Designing a minibinder for a hemerythrin-like protein

Our target is a hemerythrin-like domain-containing protein from a Gammaproteobacteria bacterium.

Target sequence: MKRSPELIPLSKEHHESLVLAKKCQRIAAAGKHGDIELLCQQIVRTFSGKWEQHFRSEETGIFLLAEAHGGEMAILCGQLREEHDRLREIHRAMKGGDCSGLNAFGELLQTHTRKEERELFPLLEASFSDEQLLLATAKHKKQKGDATNVIKLSLTSCLL

Starting minibinder sequence: SEEEELEELGRRIRKASTLFGMTPIVFEQHAKDGDLSEEEVAELRRMIEQVRKHIEYHKKRHKKRLKRFKKRKAAQ

In silico complex, binder last:
Amino acid sequence: MKRSPELIPLSKEHHESLVLAKKCQRIAAAGKHGDIELLCQQIVRTFSGKWEQHFRSEETGIFLLAEAHGGEMAILCGQLREEHDRLREIHRAMKGGDCSGLNAFGELLQTHTRKEERELFPLLEASFSDEQLLLATAKHKKQKGDATNVIKLSLTSCLL
Amino acid sequence: SEEEELEELGRRIRKASTLFGMTPIVFEQHAKDGDLSEEEVAELRRMIEQVRKHIEYHKKRHKKRLKRFKKRKAAQ
Repeated sequence: MKRSPELIPLSKEHHESLVLAKKCQRIAAAGKHGDIELLCQQIVRTFSGKWEQHFRSEETGIFLLAEAHGGEMAILCGQLREEHDRLREIHRAMKGGDCSGLNAFGELLQTHTRKEERELFPLLEASFSDEQLLLATAKHKKQKGDATNVIKLSLTSCLL
Repeated sequence: SEEEELEELGRRIRKASTLFGMTPIVFEQHAKDGDLSEEEVAELRRMIEQVRKHIEYHKKRHKKRLKRFKKRKAAQ
């Protein structure tokens, strides 16, 4: 089944996450301290503008939708939030100069991303309307100027 | 049948309530981040309040219709 259009921007970033995750694991396995340090510094430089933004957009959007649904989806969402926090912890250690967690970062990022793509997103697509998904992903969109229209569409979709 | 109509309305109300529950949260995020003009904020707040009242009206009406239907069914 094709990915819901509202989730495609997040899925594209998930592809980037998997590329990074594999690189982390490959570089760590090779064991060259210089290469490990370079990749670690790249993660530190980009985390706040890329991965933290991605995590927060999910936490303030689709994760709220999953929690409102309840049941197994809410439990899955709790695991995903804990994984975000664990990735933040490894990043903080990297920021402080400790790159020993590079492989752990890669493994966690990979399993986390797969869990979202293979478990959470299909459940969201099965449980919620396009309007609900649009609202839950509105802040993530990089298009400026249409926030009012998305919110208005949401409001008119609530009329019975 | 009346029962099917009440169930369908119930589903529509729940769907609208879930979507509406998120809308003020998303709105406040955009307002905090400067994505909305003062005029847009004022307009959206008015619309949010209108929709809140609309949903509450239909929730109350649906609850009354369910009570009457259940009473009639129990009397049969």

Every structure and binding outcome here is a computer prediction, not a measurement.

We begin with F20L and H30S, both in the binder's first helix. In the starting design, our template for now, Phe20 rests on the target's Leu155, and His30 lies against its Lys139 and Ala147. Predicted binding is weaker. The variant has no reliable placement on the target, so we cannot read its contacts. Both side chains shrink, but we cannot tell which change matters.

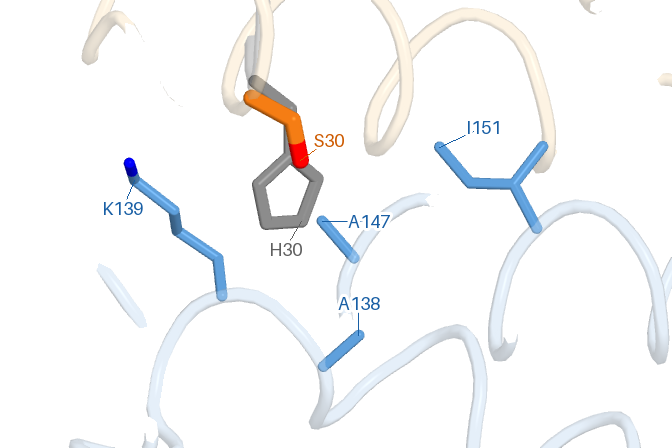
H30S near target Lys139 and Ala147, with the variant laid onto the template's pose, the old side chain gray, the new one orange and target residues blue. Dashes in these pictures mark polar contacts in a single prediction; the description keeps to bonds found in a majority of the models.

Next come K15E, Q29R and M47E. The binder's Lys15 grazes target Ser129 and Gln132, Gln29 meets target Thr60, and Met47, on the second helix, lies across target Lys152 and Leu155. The set is predicted to be tolerated, with essentially no change, and we keep the template. The binder shifts position: Glu15 and Arg29 find no lasting partner, while Glu47 forms salt bridges with target Arg45 and Lys152. That charge pairing may offset packing lost around binder Leu19.

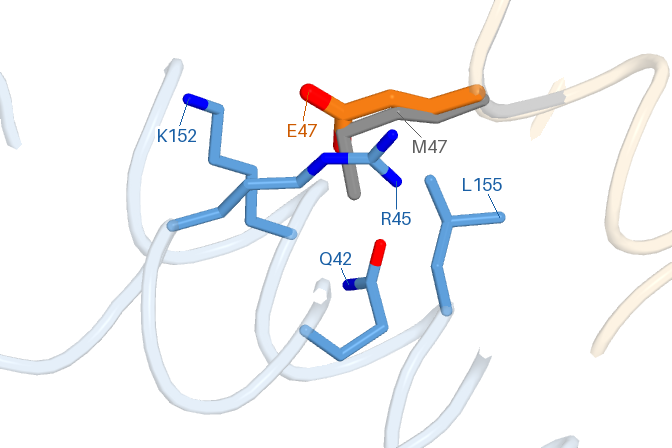
M47E with target Arg45, Lys152 and Leu155, the old binder laid onto the new pose.

Now we pair F20L with M47E. Both original residues touch target Leu155, and Met47 also reaches target Lys152. This pairing is predicted to diminish binding. Leu20 only brushes target Leu155 and Cys158, while Glu47 makes a salt bridge to Lys152 but leaves Leu155. Perhaps, in this template, the bridge cannot repay thinner cover over that hydrophobic side chain.

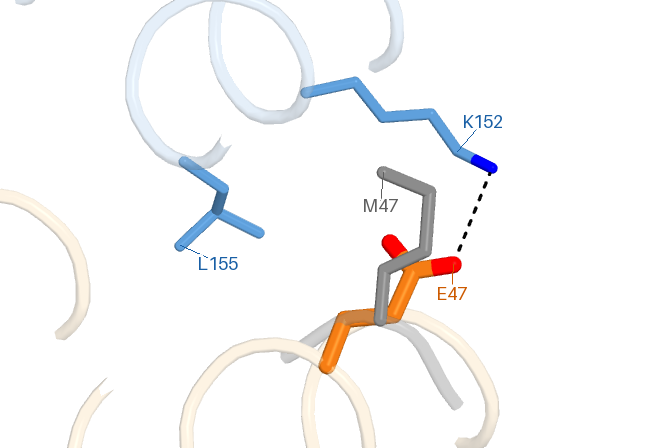
M47E beside target Lys152 and Leu155.

What about M47E with H54K? Along with Met47 and its hold on target Lys152 and Leu155, we replace His54, which sits against target Leu159 and hydrogen bonds to the backbone of target Leu160. The swaps are predicted to be damaging. No dependable pose emerges, so it is only a guess that altering both sites loosens this template's second helix from the target.

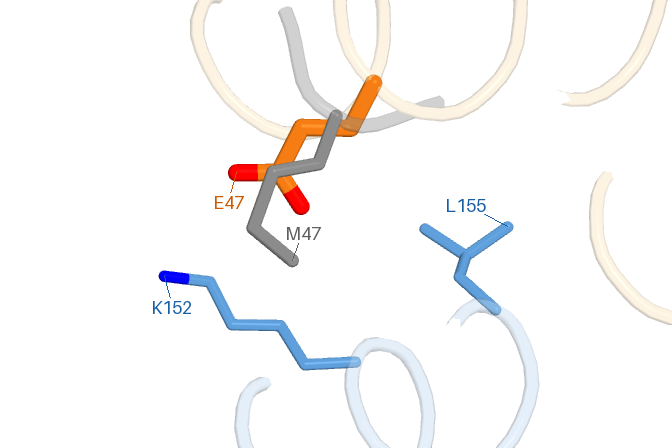
The M47E swap, with target Lys152 and Leu155 drawn.

The next variant carries H30Y and L36Y. His30 contacts target Lys139 and Ala147, and Leu36, in the loop between the binder's helices, leans on target Thr148. Here predicted binding is weaker, and the binder's position is uncertain. Bulky tyrosine rings might crowd this end of the interface, although neither swap is tested alone.

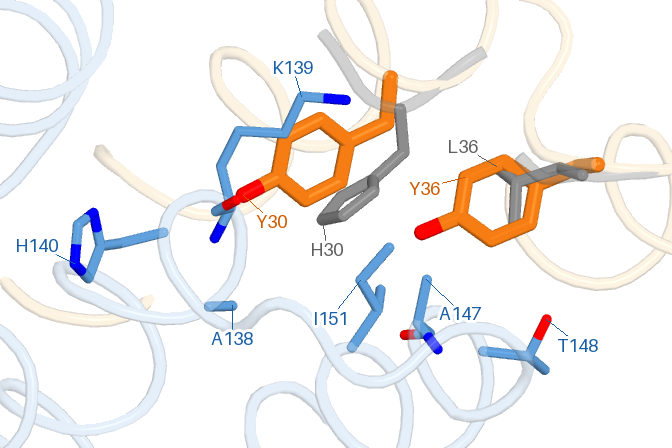
H30Y and L36Y near target Lys139, Ala147 and Thr148, with the variant laid onto the template's pose.

We turn to S17P and H30A. Ser17 has no regular contact with the target, while His30, as before, meets target Lys139 and Ala147. Together they are predicted to diminish binding, and no trustworthy pose is found. Proline lacks the backbone hydrogen that a helix uses for bonding, so it may distort the first helix, though the alanine could contribute too.

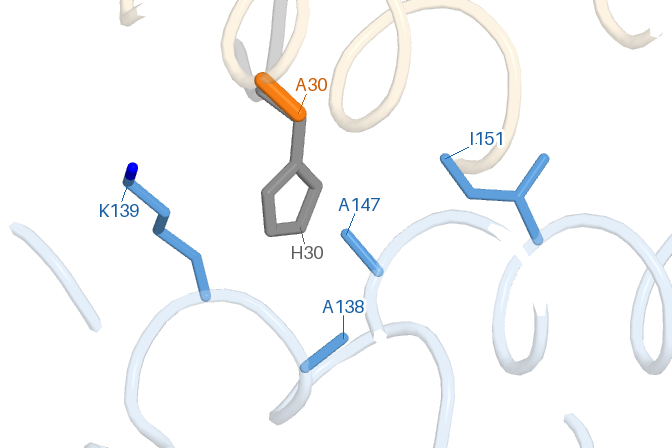
H30A near target Lys139, Ala147 and Ile151, with the variant laid onto the template's pose.

Now consider I13P and M47L. The binder's Ile13 rests on target Leu160, and Met47 on target Lys152 and Leu155. Predicted binding is far weaker, with no settled arrangement to inspect. Leucine keeps position 47 hydrophobic, so the proline is the likelier suspect: it replaces an interface side chain and may also kink the first helix.

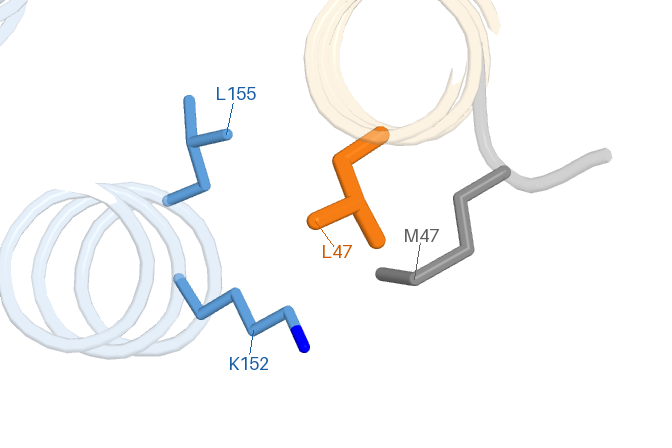
M47L beside target Lys152 and Leu155.

Our next swaps are F20L, P24E and H62Y. Phe20 touches target Leu155, whereas Pro24 in the first helix and His62 in the second have no consistent target partner. Predicted binding is far stronger, and this variant becomes the template, with all three swaps carried forward.

The new side chains' contacts hardly explain it. Leu20 skims target Leu155 and Cys158, and neither Glu24 nor Tyr62 engages the target. Nearby, though, binder Met22 gains target Phe128 and Gln132, and binder Thr23 settles against target Ser154, while binder Arg12 and Leu19 lose some packing. Removing a proline from mid-helix plausibly lets the whole helix sit better. F20L has already appeared in two unsuccessful variants, which points toward its companions, but nothing isolates P24E.

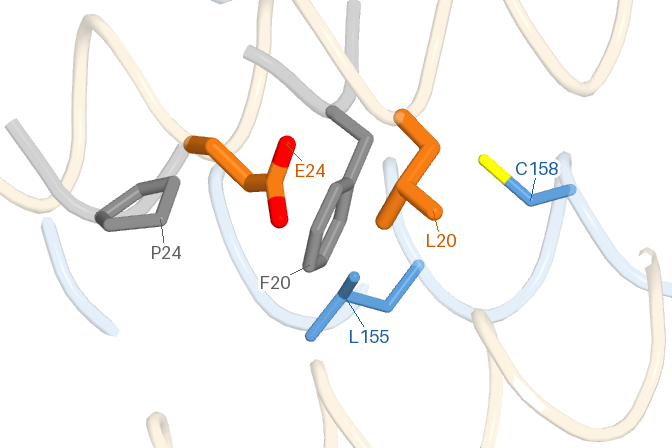
F20L and P24E, with target Leu155 and Cys158.

On this template we try Q29N, G34D and V51I. Gln29 lies against target Thr60 and Leu64, the loop's Gly34 grazes target Lys144, and Val51 meets target Leu155 and Cys158. The combination is predicted to be very damaging. Asn29 leaves its partners and only brushes target Lys139, Asp34 holds nothing, and Ile51 adds target Leu159. Binder Met22 also loses target Phe128 and Gln132. Shortening residue 29 or restricting a flexible loop may move the first helix off its seat.

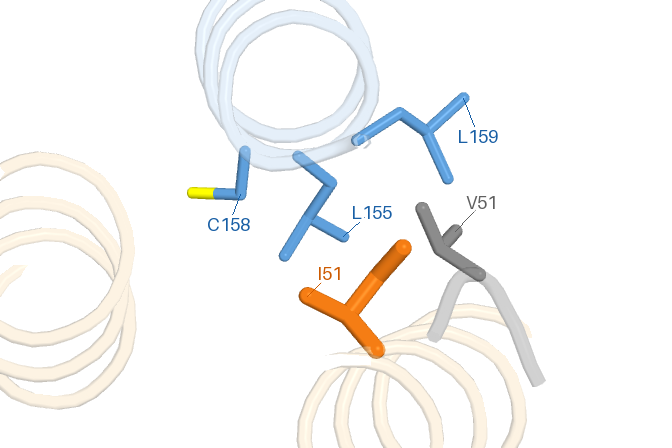
V51I among target Leu155, Cys158 and Leu159.

Then we have A16F, Q29M and D33G, all in the first helix. Ala16 nestles against target Cys158 and Leu160, Gln29 touches target Thr60 and Leu64, and Asp33 forms a salt bridge with target Lys139. These swaps are predicted to diminish binding sharply. Phe16 keeps the same partners, but Met29 and Gly33 make no stable contact, and binder Met22 again loses target Phe128 and Gln132. The missing salt bridge is one likely cost, and the large ring may also displace the helix.

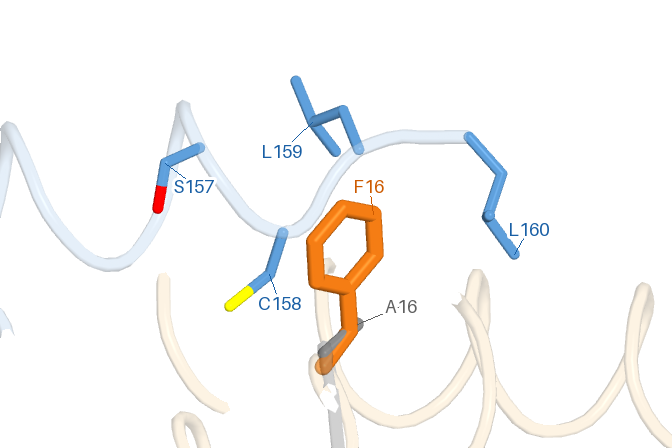
A16F near target Cys158 and Leu160, the old binder laid onto the new pose.

Moving to the second helix, we make E40T and M47D. Glu40 hydrogen bonds to target Thr148, and Met47 still spans target Lys152 and Leu155. Predicted binding comes out weaker. Both replacements make only glancing contact with those partners, and binder Leu44 slips off Thr148. Reach seems to be the problem: threonine can hydrogen bond and aspartate can pair with lysine, but both are shorter than the residues they replace.

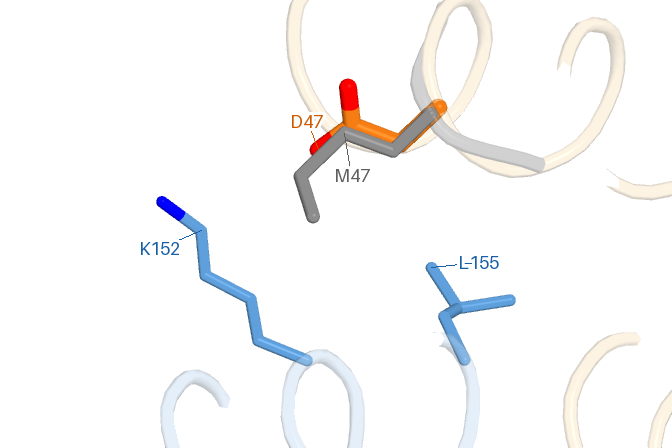
M47D beside target Lys152 and Leu155.

Next we combine H30S and M47E. In this template His30 contacts target Ala138, Lys139 and Ala147, and Met47 covers target Lys152 and Leu155. The pair is predicted to boost binding, and both swaps join the template. Ser30 lightly touches target Lys139, Ala147 and Ile151, while Glu47 forms the salt bridge to Lys152 that aspartate did not. Binder Val26 gains target Ile151 and binder Leu36 gains target Thr148, so the small serine may let its neighbors approach more closely. Each swap was part of an unsuccessful variant of the starting design, which suggests that their value depends on the surrounding sequence.

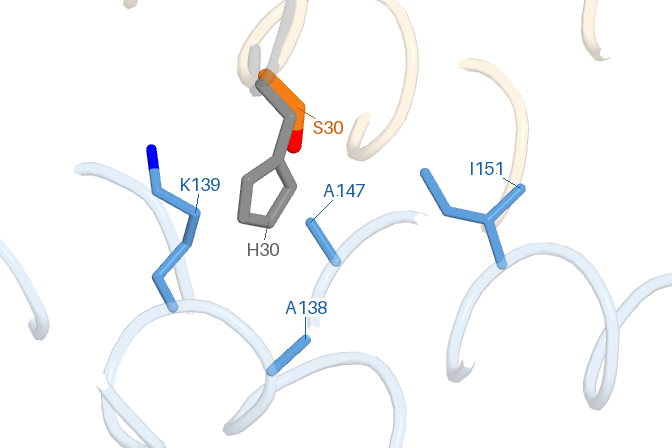
H30S with target Ala138, Lys139, Ala147 and Ile151.

The following variant, D33E with E43D, keeps the charges and changes their reach. Asp33 now bridges to target Arg56 and Lys139, and Glu43 to target Lys152. The exchange is predicted to be damaging. Glu33 holds Arg56 but loses Lys139, Asp43 keeps its bridge, and binder Leu44 loses target Thr148. Aspartate at position 33 may have just the length to serve both positive partners, although the swap at 43 could share the blame.

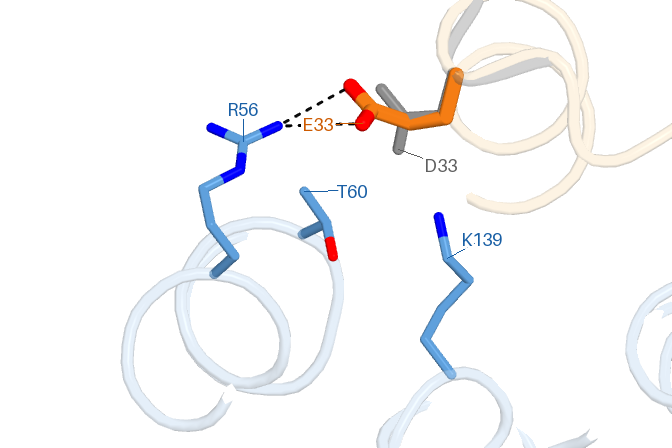
D33E with target Arg56, Thr60 and Lys139.

Now take T18Y, Q29N and L44F. Thr18 grazes target Gln132, Gln29 rests on target Thr60 and Leu64, and Leu44 fits among target Thr148, Ile151 and Lys152. Predicted binding is much weaker. Tyr18 still only grazes Gln132, and Asn29 keeps Leu64 alone. Phe44 adds target Leu155, but binder Glu43 and Glu47 both lose their salt bridges to Lys152, and binder Leu36 leaves Thr148. The larger ring may buy its extra packing by disturbing the charge pairs around it.

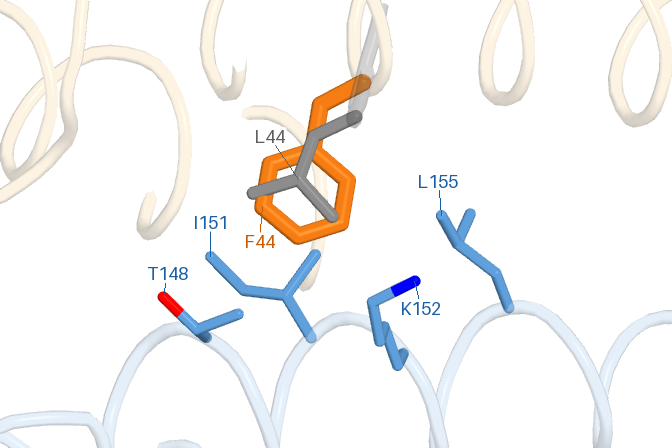
L44F among target Thr148, Ile151, Lys152 and Leu155.

Here is H54K by itself. His54 lies on target Leu159 and hydrogen bonds to the backbone of target Leu160. The swap is predicted to be advantageous, and it enters the template. Lys54 merely brushes Leu159 and the hydrogen bond is gone, so the contacts do not explain the gain. Lysine generally favors a helix more than histidine does, which may help here, even though it was not enough alongside M47E in the starting design.

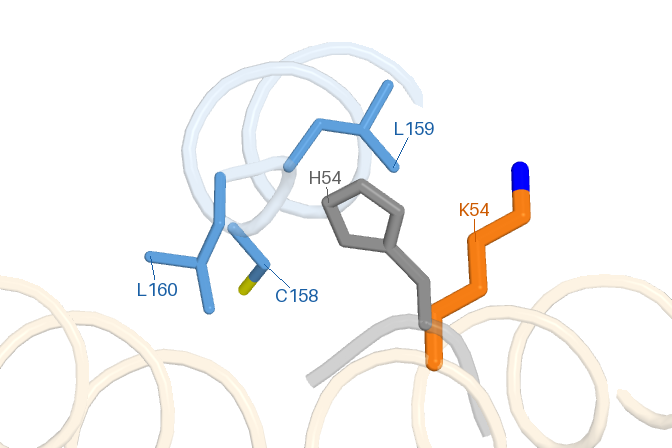
H54K near target Cys158, Leu159 and Leu160.

We return to the first helix with A16S and L19E. Ala16 touches target Cys158 and Leu160, and Leu19 lies against target Gln132, Ser157 and Cys158. The pair is predicted to diminish binding greatly, and the binder cannot be placed with any certainty. A hydroxyl and a charge are probably costly to bury where nonpolar side chains covered Cys158 and Leu160.

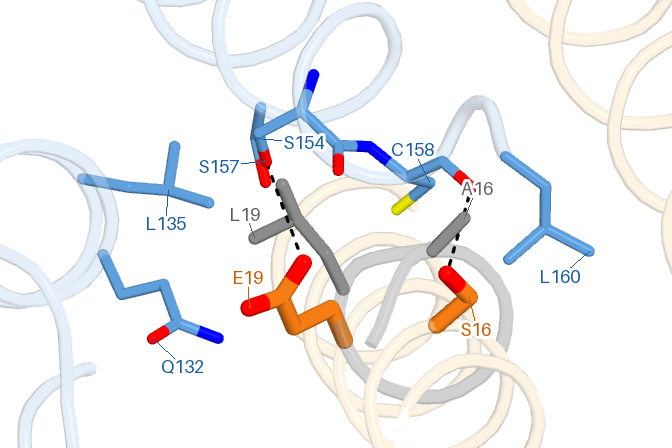
L19E and A16S with target Gln132, Ser157, Cys158 and Leu160.

The best design overall therefore carries F20L, P24E, H30S, M47E, H54K and H62Y. Its predicted binding is far stronger than the starting design's, and its interface is modelled with confidence.

Final sequence: SEEEELEELGRRIRKASTLLGMTEIVFEQSAKDGDLSEEEVAELRREIEQVRKKIEYHKKRYKKRLKRFKKRKAAQ

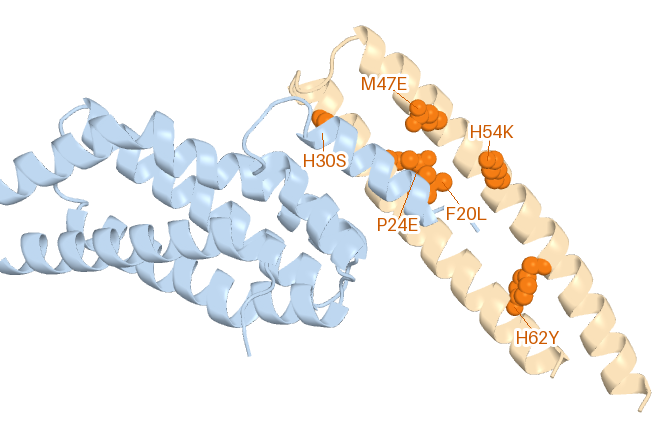
The whole final complex, with the target pale blue, the binder pale orange and side chains that differ from the start as orange spheres.

So what does this target want? The predictions favor a proline-free first helix with a largely nonpolar face: Ile13, Ala16 and Leu19 around target Cys158 and Leu160, and Met22, Ile25 and Val26 around target Leu65. Binder Thr23 hydrogen bonds to target Ser154, and binder Gln29 reaches target Thr60 and Leu64. From the loop and second helix, the aliphatic Leu36, Leu44, Ile48 and Val51 cover the target's stretch from Thr148 to Leu155.

Around that core, the predictions favor acidic side chains of suitable length: Asp33 for target Arg56 and Lys139, Asp35 for Lys139, Glu40 for Thr148, and glutamates at 43 and 47 for target Lys152. Serine at 30 and lysine at 54 suit the later templates, though variants of the starting design that carried them fared poorly. With the caution that most swaps came in groups, the predictions argue against polar residues at 16 and 19, aromatic rings at 16 and 44, shorter side chains at 29 and 40, aspartate at 47, and replacing Asp33.